The target is UPF0250 protein DEO41_00825, from Betaproteobacteria.

Target sequence: MDSPQTQKTEGIEYPISFPIKVIGHSTPQFEEDVLKILRKHAPDVDDHEVTTSMSNNKTYVSLTCTFCAESLSHLETIYAELKASPSVSIVL

Starting nanobody, numbered sequentially: QVQLVEYGGGSVQAGGYLRLSCVASGSILSLFSMGWYRQAPGKERELVASIFIGGLTGYADSVKGRFTISRDNAKNTVYLQMNSLKPEDTAVYYCAARDLSRPSRLYWGQGTQVTVSS

Computed backbone of the complex, before any changes:
Amino acid sequence: MDSPQTQKTEGIEYPISFPIKVIGHSTPQFEEDVLKILRKHAPDVDDHEVTTSMSNNKTYVSLTCTFCAESLSHLETIYAELKASPSVSIVL
Amino acid sequence: QVQLVEYGGGSVQAGGYLRLSCVASGSILSLFSMGWYRQAPGKERELVASIFIGGLTGYADSVKGRFTISRDNAKNTVYLQMNSLKPEDTAVYYCAARDLSRPSRLYWGQGTQVTVSS
């Protein structure tokens, strides 16, 4: 009956369907580099879950992928690895 | 469920600086990220800077080295320090947030005008 150190928070019930958007410069390696990172951490991502589009000025490429996020640390790991990639400018 | 209010817009001369703030309120315990977008007349709204719950930051290439995003968790406030402002930075700046309870949806502030004259 010891009272645990419980903080009252609005808990998120994982897994959640999470749409990540990754933006980088238009290079031949952009999509490959991003998908390697995503599939390393979410190996069951289907090709139908990935959409790529080019910005209206064609300088940037945007990749959107919806994957099953299993925890906050799962999300944070993916974001950190994407941010560290030289192919990536910004992650949403 | 999440309300965002921007402060700090205004007019400055080129080379000047401004600091924007965005105060978040409401159901904020599951916020994952906050950021700043901007929209110039006749252009698409573009992401400028973002900050994530773990402290990771991101910047558009056009603002790297000039803009700094930061967060004060105690005040639920995100700041955008804008230095070395150029006329090209003239836009309406919007605060945005992503919440893990509805991860497909961005919450938006009302926007604040930044005008940089040469």

All structures and outcomes here are computed rather than measured, so real binding may differ.

Gain, loss or no change from G54K? Binder Gly54, in CDR2, only grazes target Glu76.

Result: A predicted loss. Lysine reaches target Leu72 and Glu76, but the binder shifts and its Phe32 leaves target Phe18 and Leu72. The added contacts probably cost better ones.

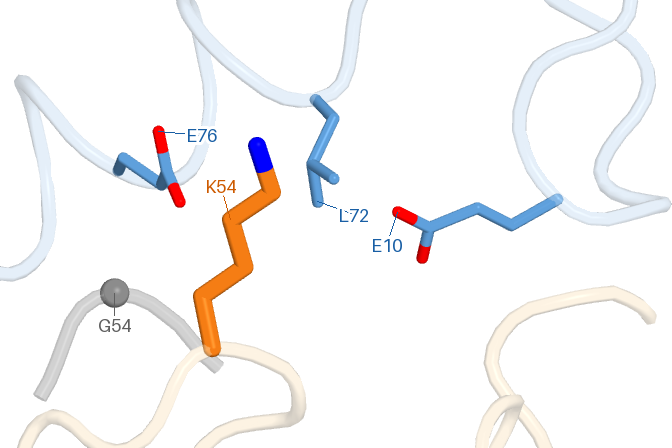
G54K near target Glu10, Leu72 and Glu76, with the old side chain gray, the new orange and the target blue. Throughout, dashed lines are the polar contacts of just the one model drawn; the text counts only contacts that most of the models share.

Should I prioritize F32V with G54R and L56E? Phe32, in CDR1, nestles against target Phe18, Leu72, Leu75 and Tyr79. In CDR2, Gly54 skims target Glu76, and Leu56 meets target Tyr79 and Lys83.

Result: No, predicted binding falls. No reliable pose emerges. Stripping hydrophobic surface from two positions may be responsible, though the mutations cannot be separated.

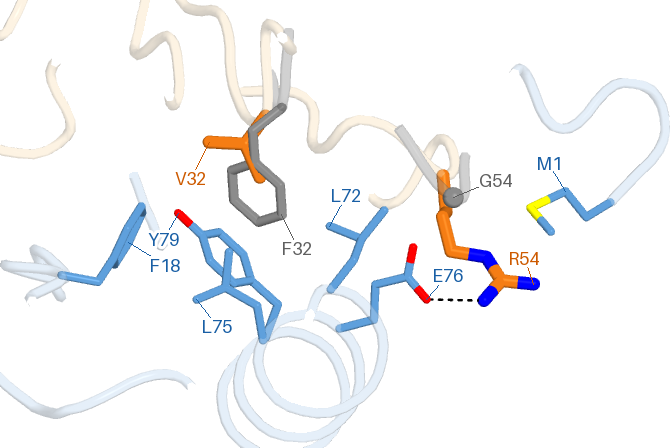
F32V and G54R near target Phe18, Leu72, Glu76 and Tyr79.

Could F52I with G54P cost the binder some grip? Phe52, in CDR2, rests on target Tyr79 and Leu92, while Gly54 brushes target Glu76.

Result: Yes, the modelled grip loosens. Ile52 meets target Phe18 and Tyr79, and Pro54 target Thr9 and Ile12. The shifted pose takes binder Phe32 off target Leu72 and Leu75, which may explain the loss.

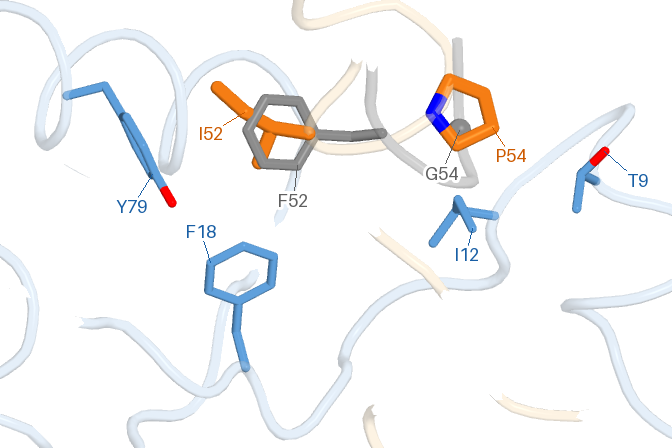
F52I and G54P near target Thr9, Ile12, Phe18 and Tyr79, with the old binder overlaid on the new pose.

After S30R, how well does the binder bind? Ser30, in CDR1, lies against target Ile12.

Result: Less well, by prediction. Arginine finds no lasting partner, and binder Thr57 loses its backbone hydrogen bond to target Lys83. A long, charged side chain seems a poor match here.

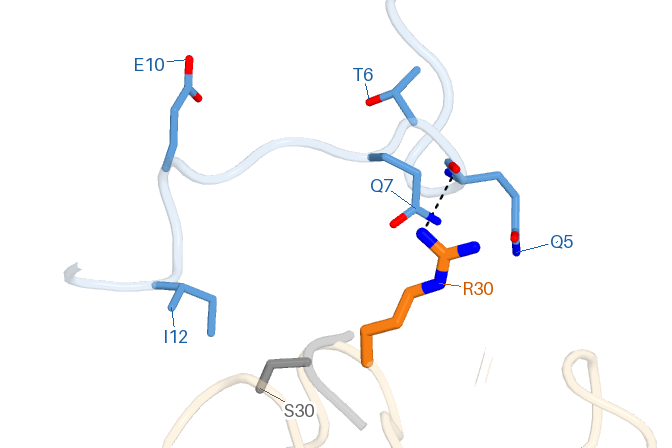
S30R near target Gln7, Glu10 and Ile12.

Does S104I lose or gain affinity relative to the reference, the best design so far? Ser104, in CDR3, hardly reaches target Pro19.

Result: It loses predicted affinity. Isoleucine settles on target Phe18 and Pro19, but binder Pro103 leaves Phe18, suggesting that the two neighbors compete for space.

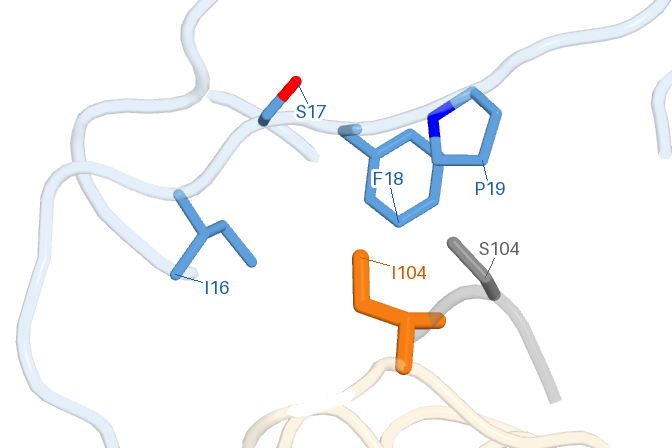
S104I near target Phe18 and Pro19, with the old binder overlaid on the new pose.

Does R98W leave binding intact? Arg98, in CDR3, leans on target Phe18.

Result: No, predicted binding is badly impaired, and the binder has no dependable placement. Arginine offers a flexible hydrocarbon stem and a hydrogen-bonding tip, which a rigid tryptophan probably cannot replace.

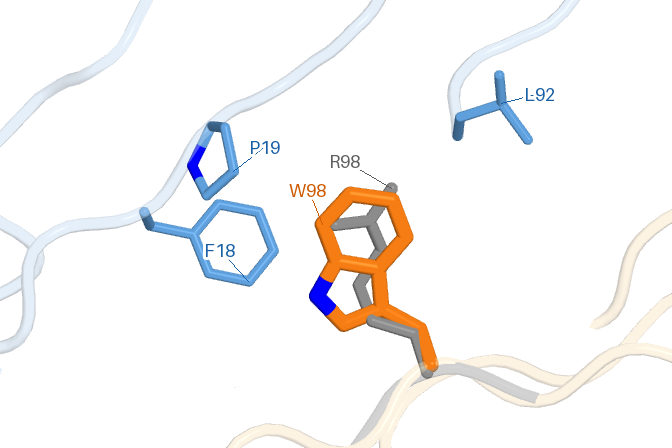
R98W near target Phe18, Pro19 and Leu92, overlaid on the reference pose.

Gain, loss or no change from L56Y with L100I? Leu56 touches target Tyr79 and Lys83, and Leu100, in CDR3, touches target Ile12, Ile16 and Phe18.

Result: A large predicted loss, with no convincing pose. Both replacements can make hydrophobic contacts, so shape may be the problem at either site.

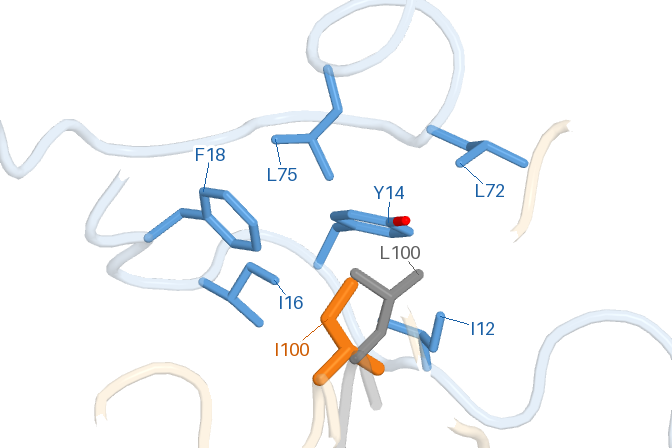
L100I near target Ile12, Ile16 and Phe18.

Should I prioritize I53P with L56Q and P103I? Ile53, in CDR2, grazes target Leu72 and Glu76. Leu56 meets target Tyr79 and Lys83, and Pro103, in CDR3, sits on target Phe18.

Result: No, predicted binding falls sharply and the pose is uncertain. Adding one proline and removing another could reshape both loops, while glutamine makes a greasy contact polar.

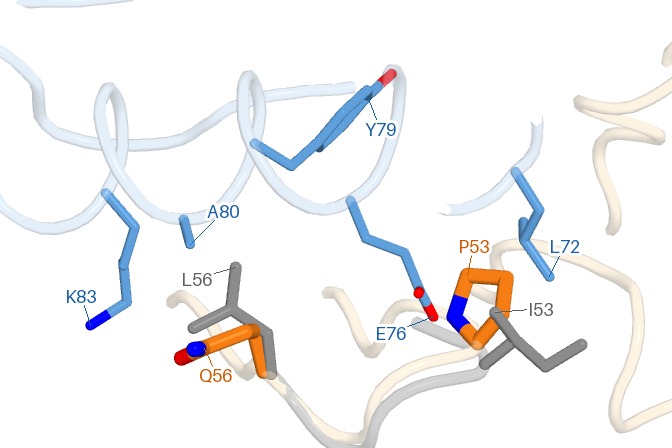
L56Q and I53P near target Leu72, Glu76, Tyr79 and Lys83, overlaid on the reference pose.

Could L29T with L100Y cost some grip? Leu29, in CDR1, skims target Lys8, Thr9 and Glu10, while Leu100 lies against target Ile12, Ile16 and Phe18.

Result: Yes, the computed grip loosens. Thr29 just brushes target Gly11, and Tyr100 keeps target Ile12 and Ile16 but loses Phe18. The binder shifts, its Phe32 leaving target Leu72 and Tyr79, perhaps to accommodate the larger ring.

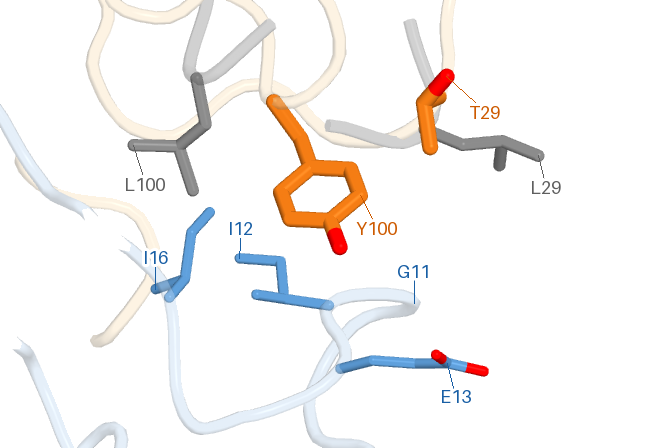
L100Y and L29T near target Gly11, Ile12 and Ile16, with the old binder overlaid on the new pose.

After L100G, how well does the binder bind? This removes the side chain touching target Ile12, Ile16 and Phe18.

Result: About as well as before, by prediction, and the reference stays. Glycine makes little contact, but in a shifted pose binder Phe32 picks up target Ile12, and framework Tyr37 and Leu47 reach target Leu92 and Ile23, respectively. These gains may compensate.

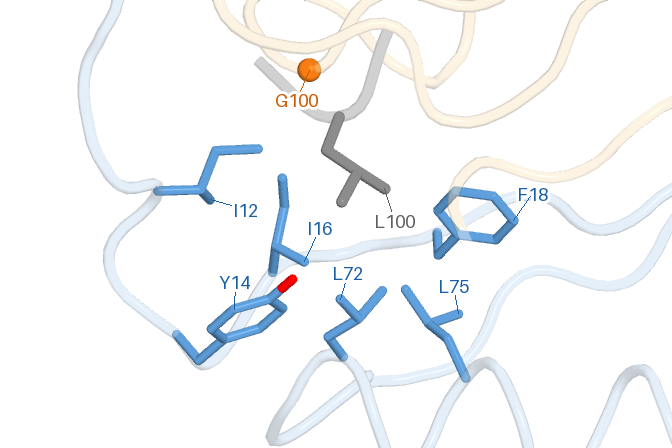
L100G near target Ile12, Ile16 and Phe18.

Does S27A with S50E and P103V lose or gain affinity? Ser27, in CDR1, has no stable partner. Ser50, in CDR2, grazes target Ile90 and Val91, and Pro103 rests on target Phe18.

Result: It loses much of its predicted affinity, and no trustworthy pose remains. Placing a charge against a hydrophobic strand and losing proline's rigidity are both plausible causes.

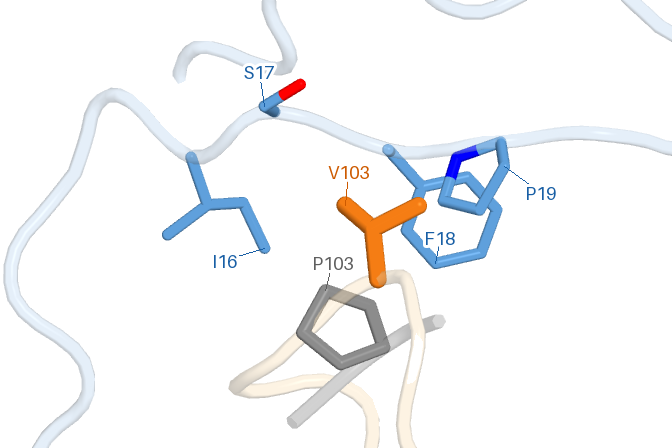
P103V near target Phe18 and Pro19, overlaid on the reference pose.

Does S50I with P103D leave binding intact? Again, Ser50 brushes target Ile90 and Val91, and Pro103 contacts target Phe18.

Result: No, modelled binding suffers heavily and the placement is unreliable. Aspartate is an unlikely partner for an aromatic face, though Ile50 could also contribute.

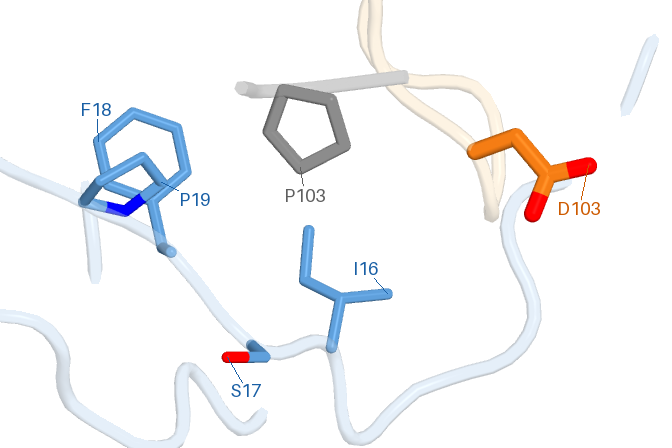
P103D near target Phe18 and Pro19, overlaid on the reference pose.

Gain, loss or no change from F52I alone? Phe52 bridges target Tyr79 and Leu92.

Result: A predicted gain, and this becomes the reference. Ile52 touches target Glu76 and Tyr79, while binder Tyr37, Leu47 and Ser50 gain packing on target Leu92, Ile23 and Ile90, respectively. The smaller side chain may let the surfaces sit closer. This also implicates G54P in the earlier paired loss.

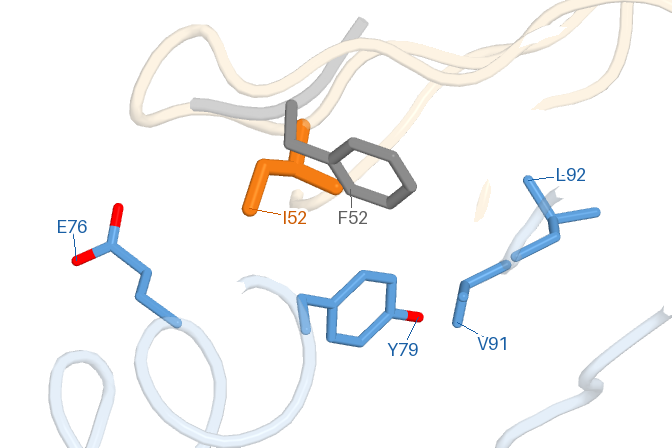
F52I near target Glu76, Tyr79 and Leu92.

Should I prioritize S50F with R98V? Ser50 now touches target Ile90 and hydrogen-bonds to the backbone of target Val91. Arg98 lies on target Phe18 and hydrogen-bonds to the backbone of target Pro19.

Result: No, predicted binding drops steeply. The binder docks differently, with Phe50 on target Tyr79 and Val98 on target Lys21 and Leu92. Neither side chain can hydrogen-bond, and the ring may be too large for the old site.

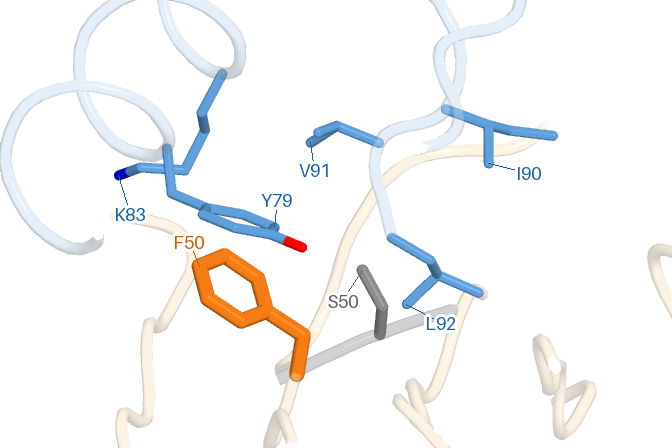
S50F near target Tyr79, Ile90, Val91 and Leu92.

Could S50V with T57E cost some grip? Ser50 contacts target Ile90 and Val91, while Thr57, in CDR2, hydrogen-bonds through its backbone to target Lys83.

Result: No, the predicted grip tightens, and both mutations join the reference. Val50 trades serine's contacts for target Leu92, and Glu57 keeps the backbone bond. A compact hydrophobic group may suit the strand, and an acid the nearby lysine. Several other contacts disappear, however, so the gain is only partly explained.

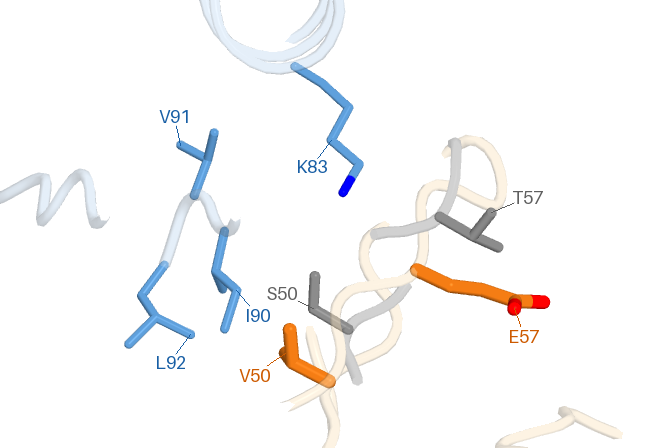
S50V and T57E near target Lys83, Ile90, Val91 and Leu92.

After S30N with F32W and G58F, how well does the binder bind? Ser30 touches target Ile12 and shares a backbone hydrogen bond with target Lys8. Phe32 sits among target Phe18, Leu72, Leu75 and Tyr79, and Gly58, in CDR2, grazes target Lys83 and Ile90.

Result: Better, by prediction, and all three carry forward. Asn30 meets target Thr9 and Ile12 and hydrogen-bonds to the backbone of target Glu10. Trp32 keeps phenylalanine's partners, adds target Glu76 and hydrogen-bonds to target Tyr79. Phe58 spans target Tyr79, Lys83, Ile90 and Val91. The rings probably fill spare room, but no single mutation can be credited.

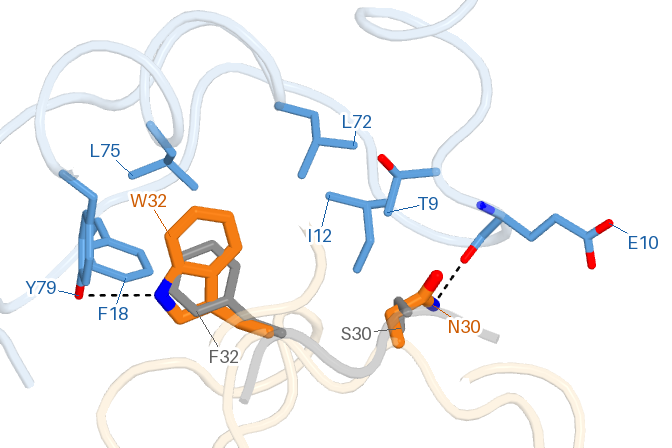
F32W and S30N near target Thr9, Glu10, Ile12, Phe18 and Tyr79.

Does W32I with F58W lose or gain affinity? Trp32 lies between target Phe18 and the helix bearing Tyr79, while Phe58 links that helix to target Ile90 and Val91.

Result: It loses predicted affinity by a wide margin, with no settled pose. Isoleucine may underfill one site, and tryptophan may overfill the other.

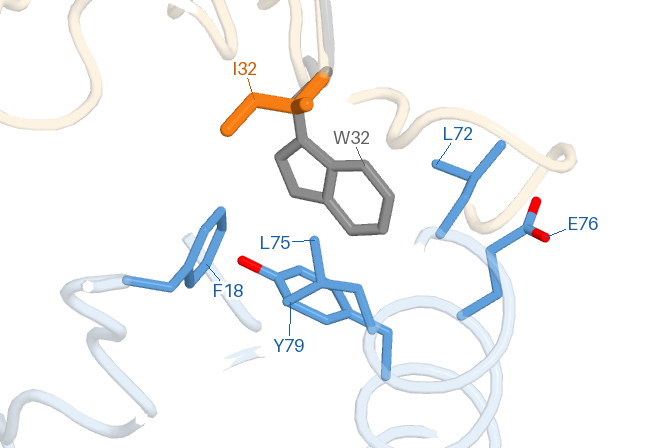
W32I near target Phe18, Leu72, Leu75 and Tyr79, overlaid on the reference pose.

Does S104Y leave binding intact? Ser104 still only skims target Pro19.

Result: Yes, predicted binding is essentially untouched, and the reference stays. Tyrosine lies against target Ser17 and Pro19 and hydrogen-bonds to Ser17, but binder Phe58 loses target Tyr79, possibly cancelling the benefit.

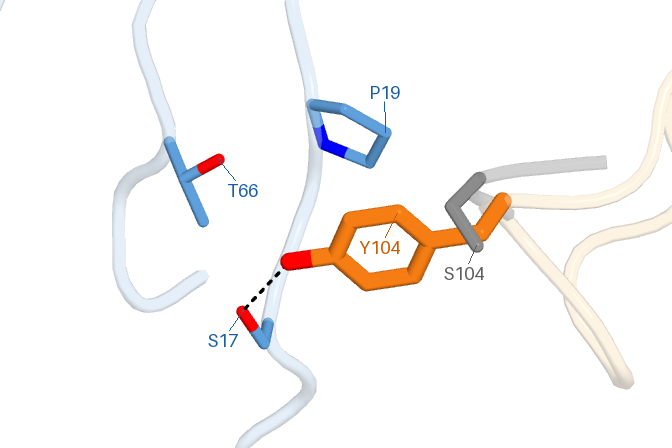
S104Y near target Ser17, Pro19 and Thr66.

Gain, loss or no change from Y59Q with L100S and S104G? Tyr59, in CDR2, brushes target Ser89 and Ile90. Leu100 contacts target Ile12 and Phe18, and Ser104 grazes target Pro19.

Result: A large predicted loss, leaving no credible pose. The old contacts hardly explain it, since two are light and an earlier design tolerated losing Leu100. A floppier CDR3 is one possibility.

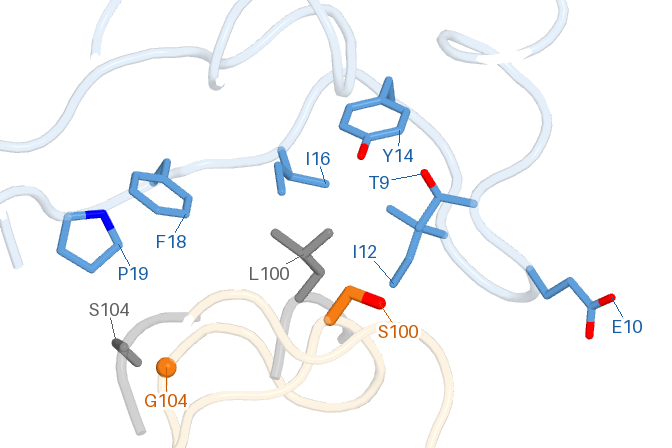
L100S and S104G near target Ile12, Phe18 and Pro19, overlaid on the reference pose.

The best design carries S30N, F32W, S50V, F52I, T57E and G58F. It has a confidently modelled interface and is predicted to bind far better than the start.

Final sequence: QVQLVEYGGGSVQAGGYLRLSCVASGSILNLWSMGWYRQAPGKERELVAVIIIGGLEFYADSVKGRFTISRDNAKNTVYLQMNSLKPEDTAVYYCAARDLSRPSRLYWGQGTQVTVSS

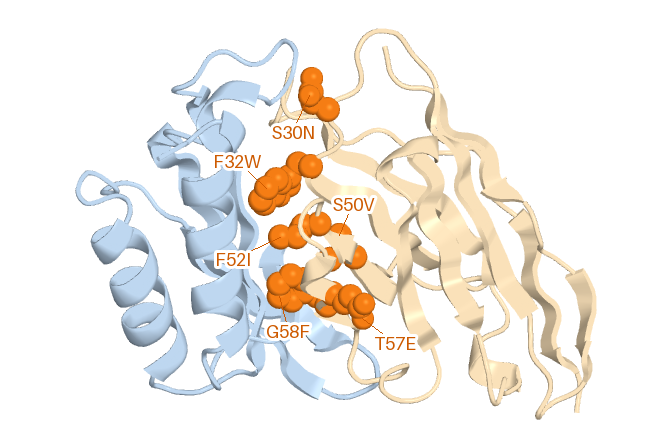
The final complex, with the target pale blue, the binder pale orange and the changed side chains as orange spheres.

The predictions favor a binder that covers this target's hydrophobic surface with well-sized side chains. That means a large aromatic at binder position 32, against target Phe18, Leu72, Leu75 and Tyr79, and phenylalanine at 58, between the helix and target Ile90 and Val91. Aliphatic residues complete the cover: binder Leu47 and Val50 on target Leu92, and Ile52 and Leu56 on target Tyr79. In CDR3, the predictions favor keeping Arg98 and Pro103 against target Phe18 and Pro19, while Leu100 appears less essential.

Polar contacts accompany this packing. Binder Asn30 bonds to the backbone of target Glu10, and the backbone of binder Glu57 to target Lys83. Framework Asp61, never varied, hydrogen-bonds to target His25 and Tyr60 and forms a salt bridge with target Lys58.

The predictions disfavor replacing binder Gly54, arginine at 30, tryptophan at 98 and isoleucine at 104. Shrinking position 32, putting an acid or ring at 50, and replacing Leu56 or Pro103 also look risky, though these were tested only in combinations. An extra contact seems worth little when it displaces an established one.